The target is a DUF1540 domain-containing protein from Cellulosilyticum.

Target sequence: MPQLRCSAQNCAHNSEQCCCRGEIKVAGNEAQHSENTFCSNFYEDQGGARNAVSQEPTVQMNVGCEATNCTHNNNCNCAADSIDVSGYNACNCDDTCCSSFYPK

Starting minibinder sequence: QVIVTQTMETPEGTLIVENTITKENGNILVREDVINEGFTKEQKRKYYRQIRRFIRQHRRLVWQQRELLPQ

Backbone model:
Amino acid sequence: MPQLRCSAQNCAHNSEQCCCRGEIKVAGNEAQHSENTFCSNFYEDQGGARNAVSQEPTVQMNVGCEATNCTHNNNCNCAADSIDVSGYNACNCDDTCCSSFYPK
Amino acid sequence: QVIVTQTMETPEGTLIVENTITKENGNILVREDVINEGFTKEQKRKYYRQIRRFIRQHRRLVWQQRELLPQ
Repeated sequence: MPQLRCSAQNCAHNSEQCCCRGEIKVAGNEAQHSENTFCSNFYEDQGGARNAVSQEPTVQMNVGCEATNCTHNNNCNCAADSIDVSGYNACNCDDTCCSSFYPK
Repeated sequence: QVIVTQTMETPEGTLIVENTITKENGNILVREDVINEGFTKEQKRKYYRQIRRFIRQHRRLVWQQRELLPQ
């Protein structure tokens, strides 16, 4: 289970660059580049919902991944030790990406 | 460690995007930090496409730097 850092601070699930979900799914079935991937669980925070935050120094979670061309992909799961999801000023899923994507 | 920094300057505000590329146990990790000077939330929505284009262009540059790093 990778450690996740997420800079999509507009996401309702984001707290201090961590994700309050127990798991996420990275989409991008035929990705050749980081920009071809995105977090399918992104949901723009419109000022209403906040996640309760209980953070440990290292946050590990299940990361499903449809980007089968990534070297870290193992049966549609991420086997990397840590990953970074980027999403500054995101308004929708397509504004996010997995910066740790590395093609086969 | 490699640091890539790009700046978008406008009369209404400035964005500084900085990506730090590190290698940990043979894996490449990229951290993206953005500093906003002057843009309001409303302006960031108004200029959404311009900001998105700037960030995506920056990410392509960062991608090239990853490929040039030795093992």

All structures and changes in binding described here are computational predictions, not measurements.

## Mutant 1: E32Q

With E32Q, predicted affinity falls. In the parent, binder E32 lies in the third strand, resting against target S86 and making a backbone hydrogen bond to target R5. Glutamine keeps the S86 contact, but the bond shifts to target D84. The two side chains are nearly the same shape, so the negative charge may matter beside R5.

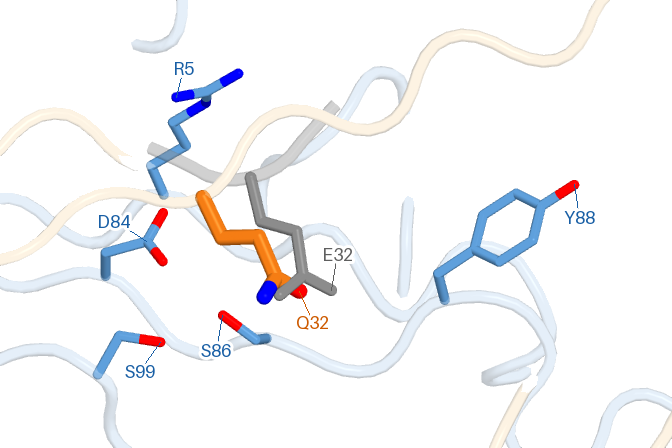
E32Q with target R5, D84, S86, Y88 and S99, showing the old side chain in gray, the new in orange and the target in blue. Dashes in these pictures mark polar contacts in a single prediction; the discussion ignores those that don't recur across predictions.

## Mutant 2: E32L/R45N

E32L/R45N is strongly disfavored by the calculation, which finds no reliable binding arrangement. Leucine removes the strand's charge near target R5, and asparagine cannot replace the salt bridge from R45, in the binder's first helix, to target E44. Either loss could be responsible.

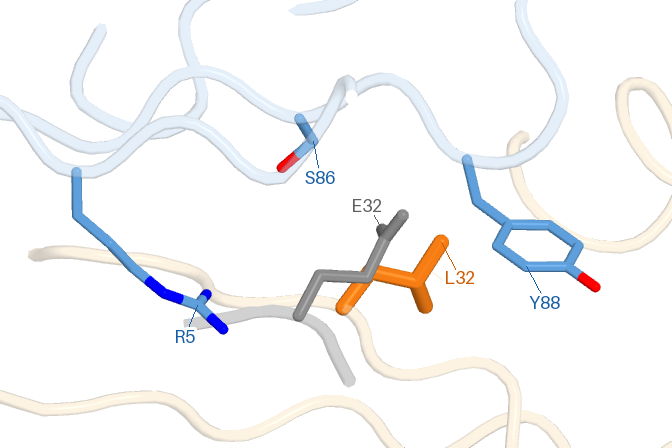
E32L, overlaid on the parent's pose, with target R5, S86 and Y88.

## Mutant 3: Y48R/W63Y

Predicted affinity falls for Y48R/W63Y, both in the first helix. Binder Y48 lies against target C91 and D95 and hydrogen-bonds to D95, whereas arginine retains only C91. Binder W63 covers target H33, S34, F101 and P103, but the smaller tyrosine reaches only H33 and P103. The thinner contact at both sites probably outweighs a new hydrogen bond from binder R56 to the backbone of target D94.

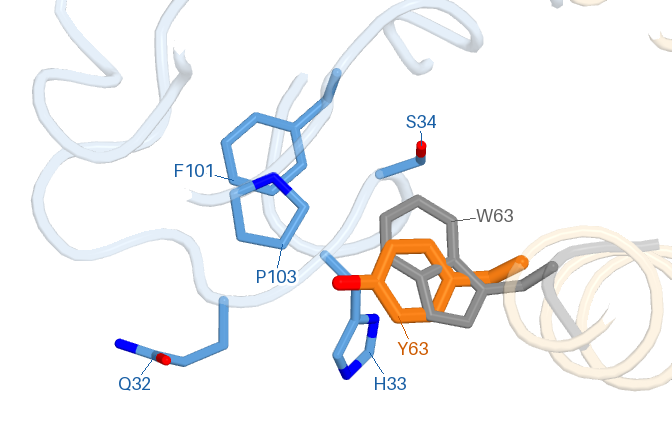
W63Y with target Q32, H33, S34, F101 and P103.

## Mutant 4: I55E/R60M

I55E/R60M brings a large fall in predicted affinity, and the complex cannot be modelled with confidence. Binder I55 is one of several nonpolar residues around target Y88, while its helical neighbor R60 has no stable partner. A carboxylate forced against the aromatic ring is the likelier cause, although the mutations are not separated.

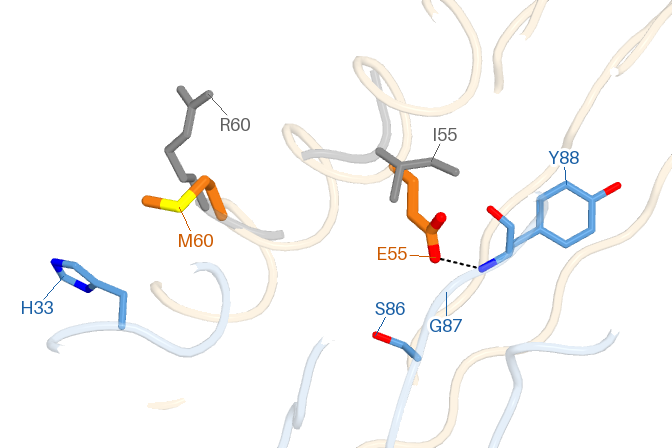
I55E/R60M with target H33, S86, G87 and Y88.

## Mutant 5: V34P/Y48F

The calculation strongly disfavors V34P/Y48F and leaves the binder's placement uncertain. Binder V34 contacts target Y88 from the third strand, which proline could distort because it lacks a backbone NH. Phenylalanine preserves the ring at position 48 but lacks the hydroxyl that can bond to target D95.

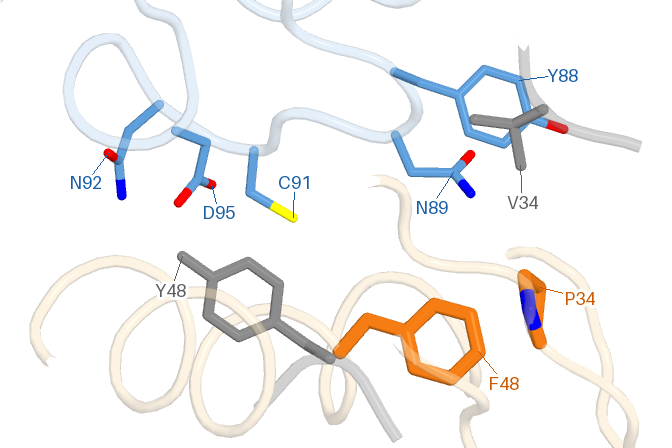
V34P/Y48F with target Y88, N89, C91, N92 and D95.

## Mutant 6: E32L/R59D

For E32L/R59D, predicted affinity falls steeply, with no dependable model of the complex. The helical binder residue R59 lies against target E35 and C97, so aspartate would bring like charges together. E32L also appears in mutant 2, however, and could account for much of the fall.

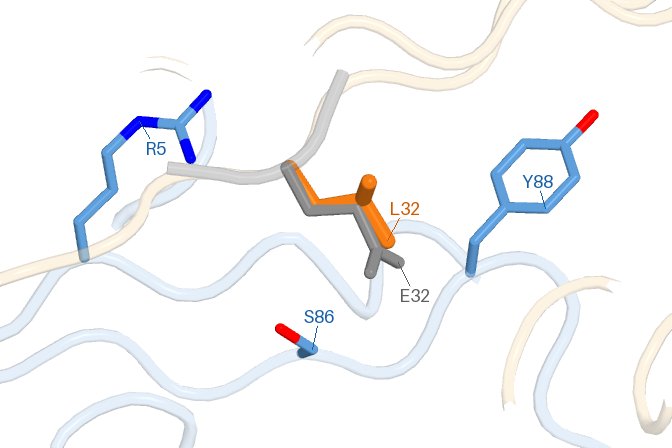
E32L with target R5, S86 and Y88.

## Mutant 7: R52E/R59I

R52E/R59I is also heavily disfavored, and no trustworthy pose emerges. Glutamate would turn the salt bridge between binder R52 and target D95 into a repulsion, while isoleucine removes the positive charge near target E35. The helix plausibly needs basic residues to face this acidic surface.

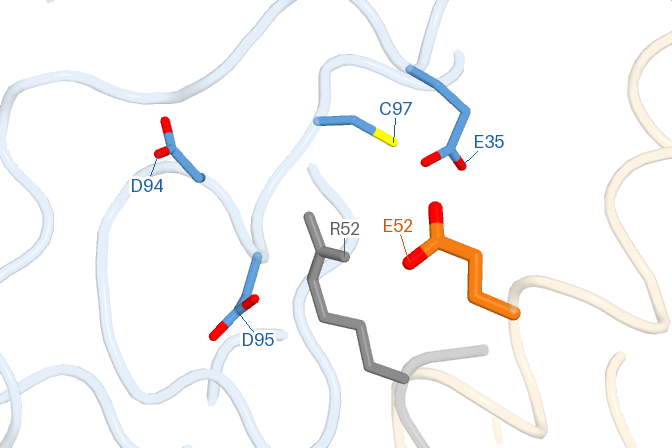
R52E, overlaid on the parent's pose, with target E35, D94, D95 and C97.

## Mutant 8: I28M/W63R

Predicted affinity rises with I28M/W63R, which becomes the parent. In the third strand, binder I28 has no stable contact, and methionine only grazes target H72. Arginine at 63 gives up much of tryptophan's coverage but keeps target H33 and forms a salt bridge with target E35. Elsewhere, binder K44 gains contact with target Y88, and binder Q71 hydrogen-bonds to target Y102. The salt bridge is an attractive explanation, though neither mutation is tested alone.

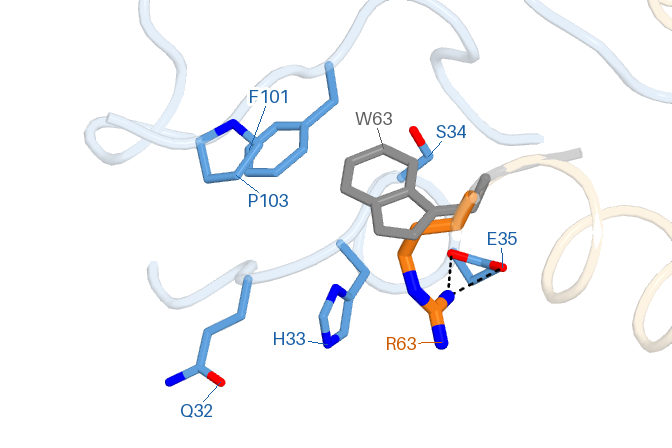
W63R with target Q32, H33, S34, E35, F101 and P103.

## Mutant 9: E32V

E32V alone makes predicted affinity fall sharply, leaving the binding mode unresolved. Valine generally suits strands, so the problem is more likely its short, nonpolar side chain beside target R5 and S86. A single mutation at this position is enough to unsettle the modelled interface.

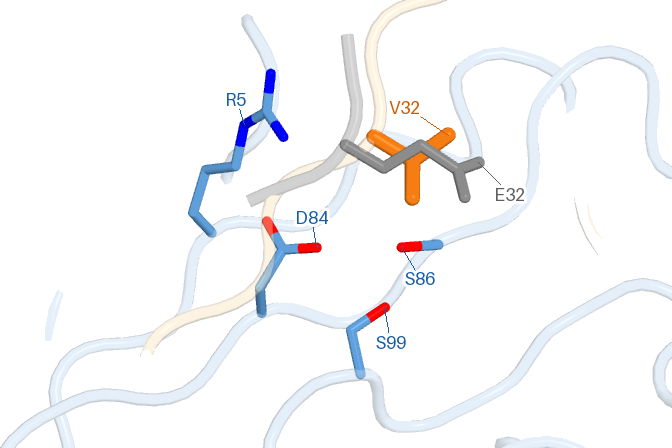
E32V, overlaid on the parent's pose, with target R5, D84, S86 and S99.

## Mutant 10: E32Q/K44R

The calculation disfavors E32Q/K44R. Here binder Q32 keeps the parent's contacts with target R5 and S86. At helical position 44, arginine, like lysine, touches target Y88 and makes a backbone hydrogen bond to target N89. Binder R59 even gains a hydrogen bond to target S86. The contacts do not explain the fall, but it agrees with the result for E32Q alone.

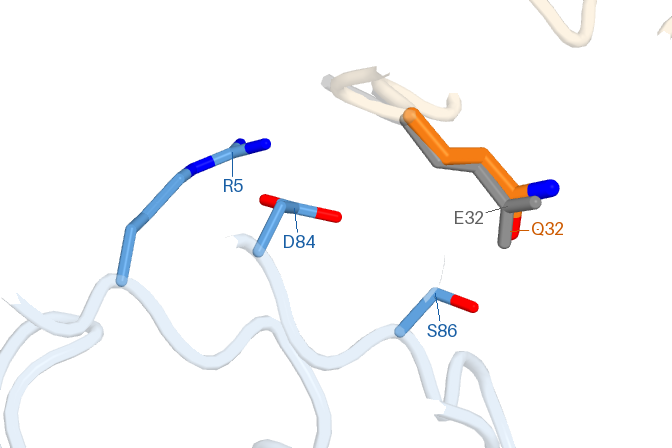
E32Q with target R5, D84 and S86.

## Mutant 11: K44Y/R66L

A large fall in predicted affinity accompanies K44Y/R66L, for which no pose is reliable. A rigid ring at binder position 44 may crowd target Y88 and N89. At the far end of the helix, leucine cannot supply the side-chain hydrogen bonding available to binder R66, which bonds to the backbone of target F101 in the starting design.

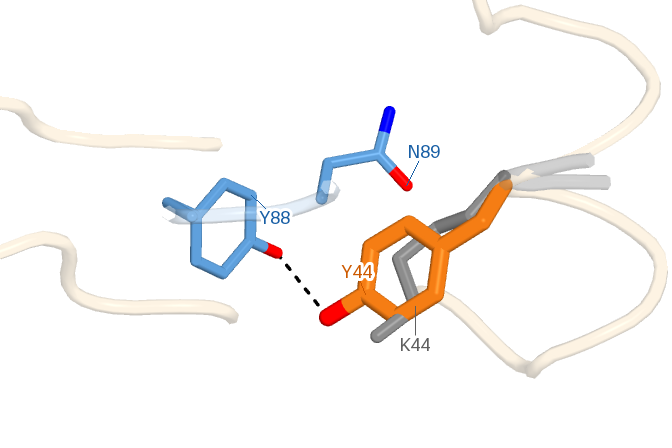
K44Y with target Y88 and N89.

## Mutant 12: V34L/R52M

With V34L/R52M, predicted affinity falls. Leucine preserves the strand's contact with target Y88. Methionine lies against target N89 and D95 but cannot form the salt bridge that binder R52 makes, and binder R59 loses touch with target E35. As in mutant 7, the missing positive charge at 52 is a plausible cause.

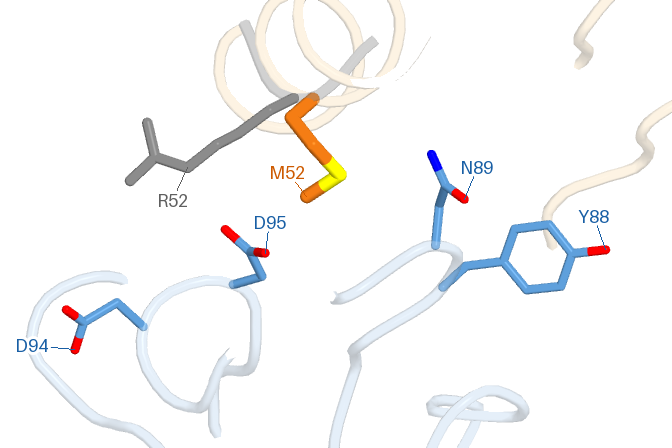
R52M with target Y88, N89, D94 and D95.

## Mutant 13: E32I/V34I

E32I/V34I is strongly disfavored by the calculation, and its placement on the target is uncertain. V34I adds just one carbon beside target Y88, whereas E32I again puts a nonpolar residue near target R5 and S86. Given the result for E32V, position 32 is the likelier source.

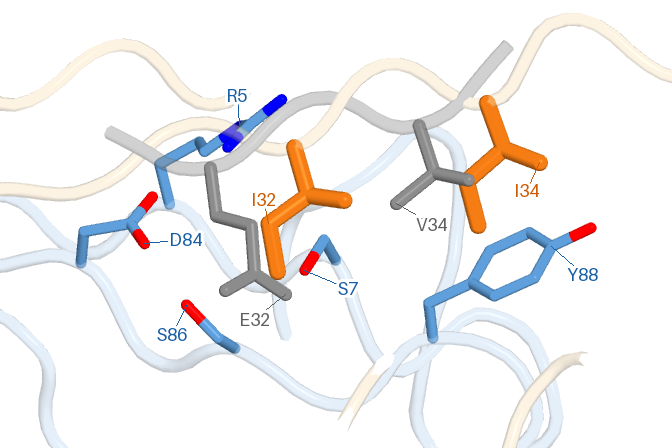
E32I/V34I, overlaid on the parent's pose, with target R5, S7, D84, S86 and Y88.

## Mutant 14: M28Y

M28Y is favored by the calculation and is carried forward as the parent. Binder M28 only brushes target H72, and tyrosine has no persistent target contact, but the adjacent binder L29 now meets target S82. The benefit may be indirect, perhaps because tyrosine helps to position the strand.

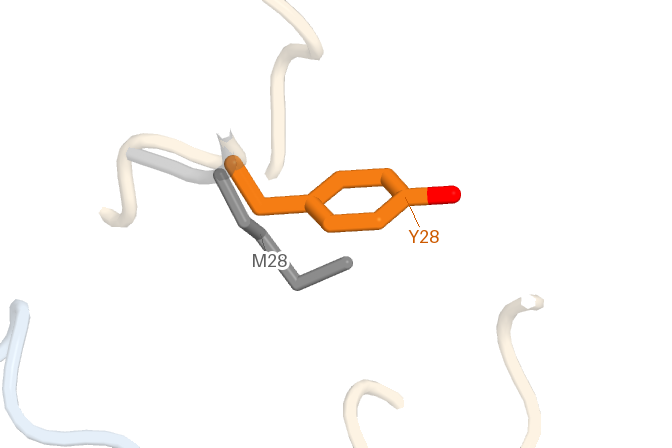
M28Y, with no target residue close enough to be drawn.

## Mutant 15: R31A/I51L

Predicted affinity falls a long way with R31A/I51L. In the strand, binder R31 lies against target R5 and D84, which alanine scarcely reaches. In the helix, leucine turns the contact of binder I51 with target Y88 into a glancing one with Y88 and N89. Removing the like charge beside R5 might seem helpful, but the lost packing appears to count for more. New contacts from binder R59 to target S86 and binder R66 to target F101 do not compensate.

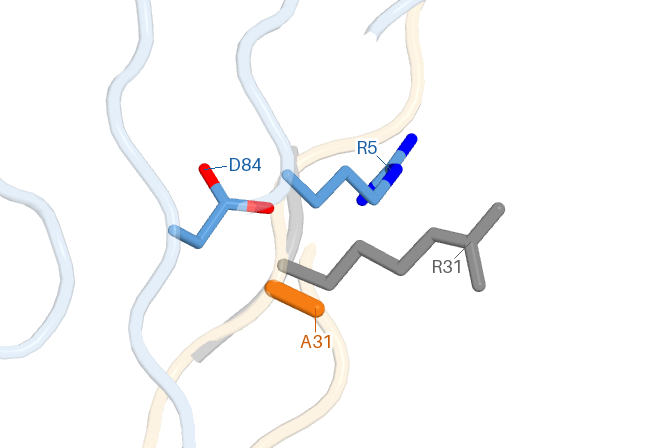
R31A with target R5 and D84.

## Mutant 16: R59N/E67L

The calculation strongly disfavors R59N/E67L. Binder position 59 exchanges target C97 for E35, while leucine at 67 settles against target Y102, which glutamate only skims along with H33. Hydrogen bonds appear from binder E32 to target S7 and from binder R52 to the backbone of target Y88 and D95, but binder R31 loses target D84. These mixed changes do not explain so large a fall, although every mutant lacking R59 fares similarly.

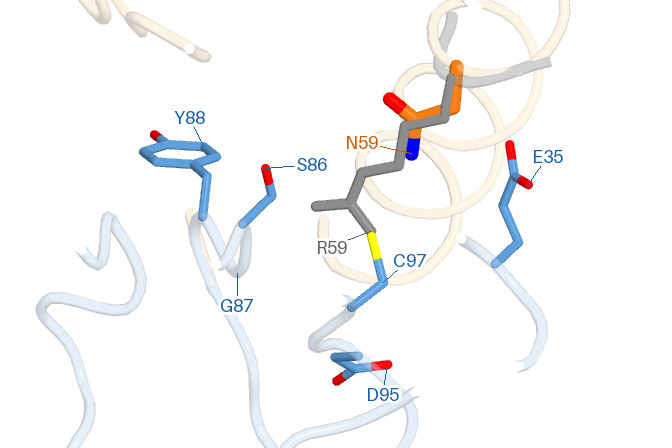
R59N with target E35, S86, G87, Y88, D95 and C97.

## Mutant 17: P11S/K44L

Predicted affinity rises for P11S/K44L, and both mutations are kept. Binder position 11 lies in a loop, without stable target contact before or after. Leucine at 44 retains the backbone hydrogen bond to target N89 but loses lysine's packing against Y88 and N89, and binder I51 also leaves Y88. The contacts do not account for the gain, which cannot be assigned to either mutation.

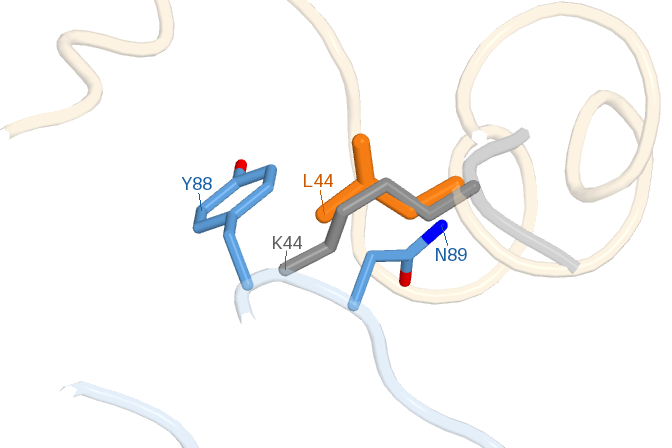
K44L with target Y88 and N89.

## What the predictions favor

The best design is mutant 17, which carries P11S/I28Y/K44L/W63R relative to the start. Its predicted affinity is far higher, and its interface is modelled with confidence.

Final sequence: QVIVTQTMETSEGTLIVENTITKENGNYLVREDVINEGFTKEQLRKYYRQIRRFIRQHRRLVRQQRELLPQ

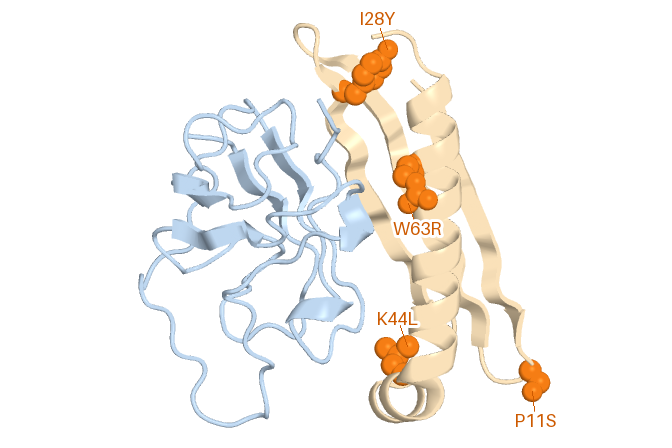
The final complex, with the target in pale blue, the binder in pale orange and the side chains that differ from the start as orange spheres.

The predictions favor a binder that meets this target with a strand and a basic helix. In the strand, backbone hydrogen bonds join position 32 to target R5 and D84, and glutamate is preferred there over every replacement tried. It is flanked by R31, lying against the same target residues, and D33, which forms a salt bridge with R5. Tyrosine is favored over methionine at 28, apparently indirectly.

Along the helix, binder R45, R52 and R63 pair with target E44, D95 and E35, respectively. Binder Y48 offers target D95 a hydrogen bond, R59 lies against target C97, and R66 against target Y102. Target Y88 is met by the nonpolar binder residues L15, V34 and I55. Binder position 44 bonds to target N89 through its backbone and accepts leucine.

The clearest change to avoid is a nonpolar residue at 32. Mutants with two mutations also argue, less conclusively, against removing the arginines at 31, 45, 52, 59 and 66, replacing Y48, placing an acid at 55, or introducing proline at 34.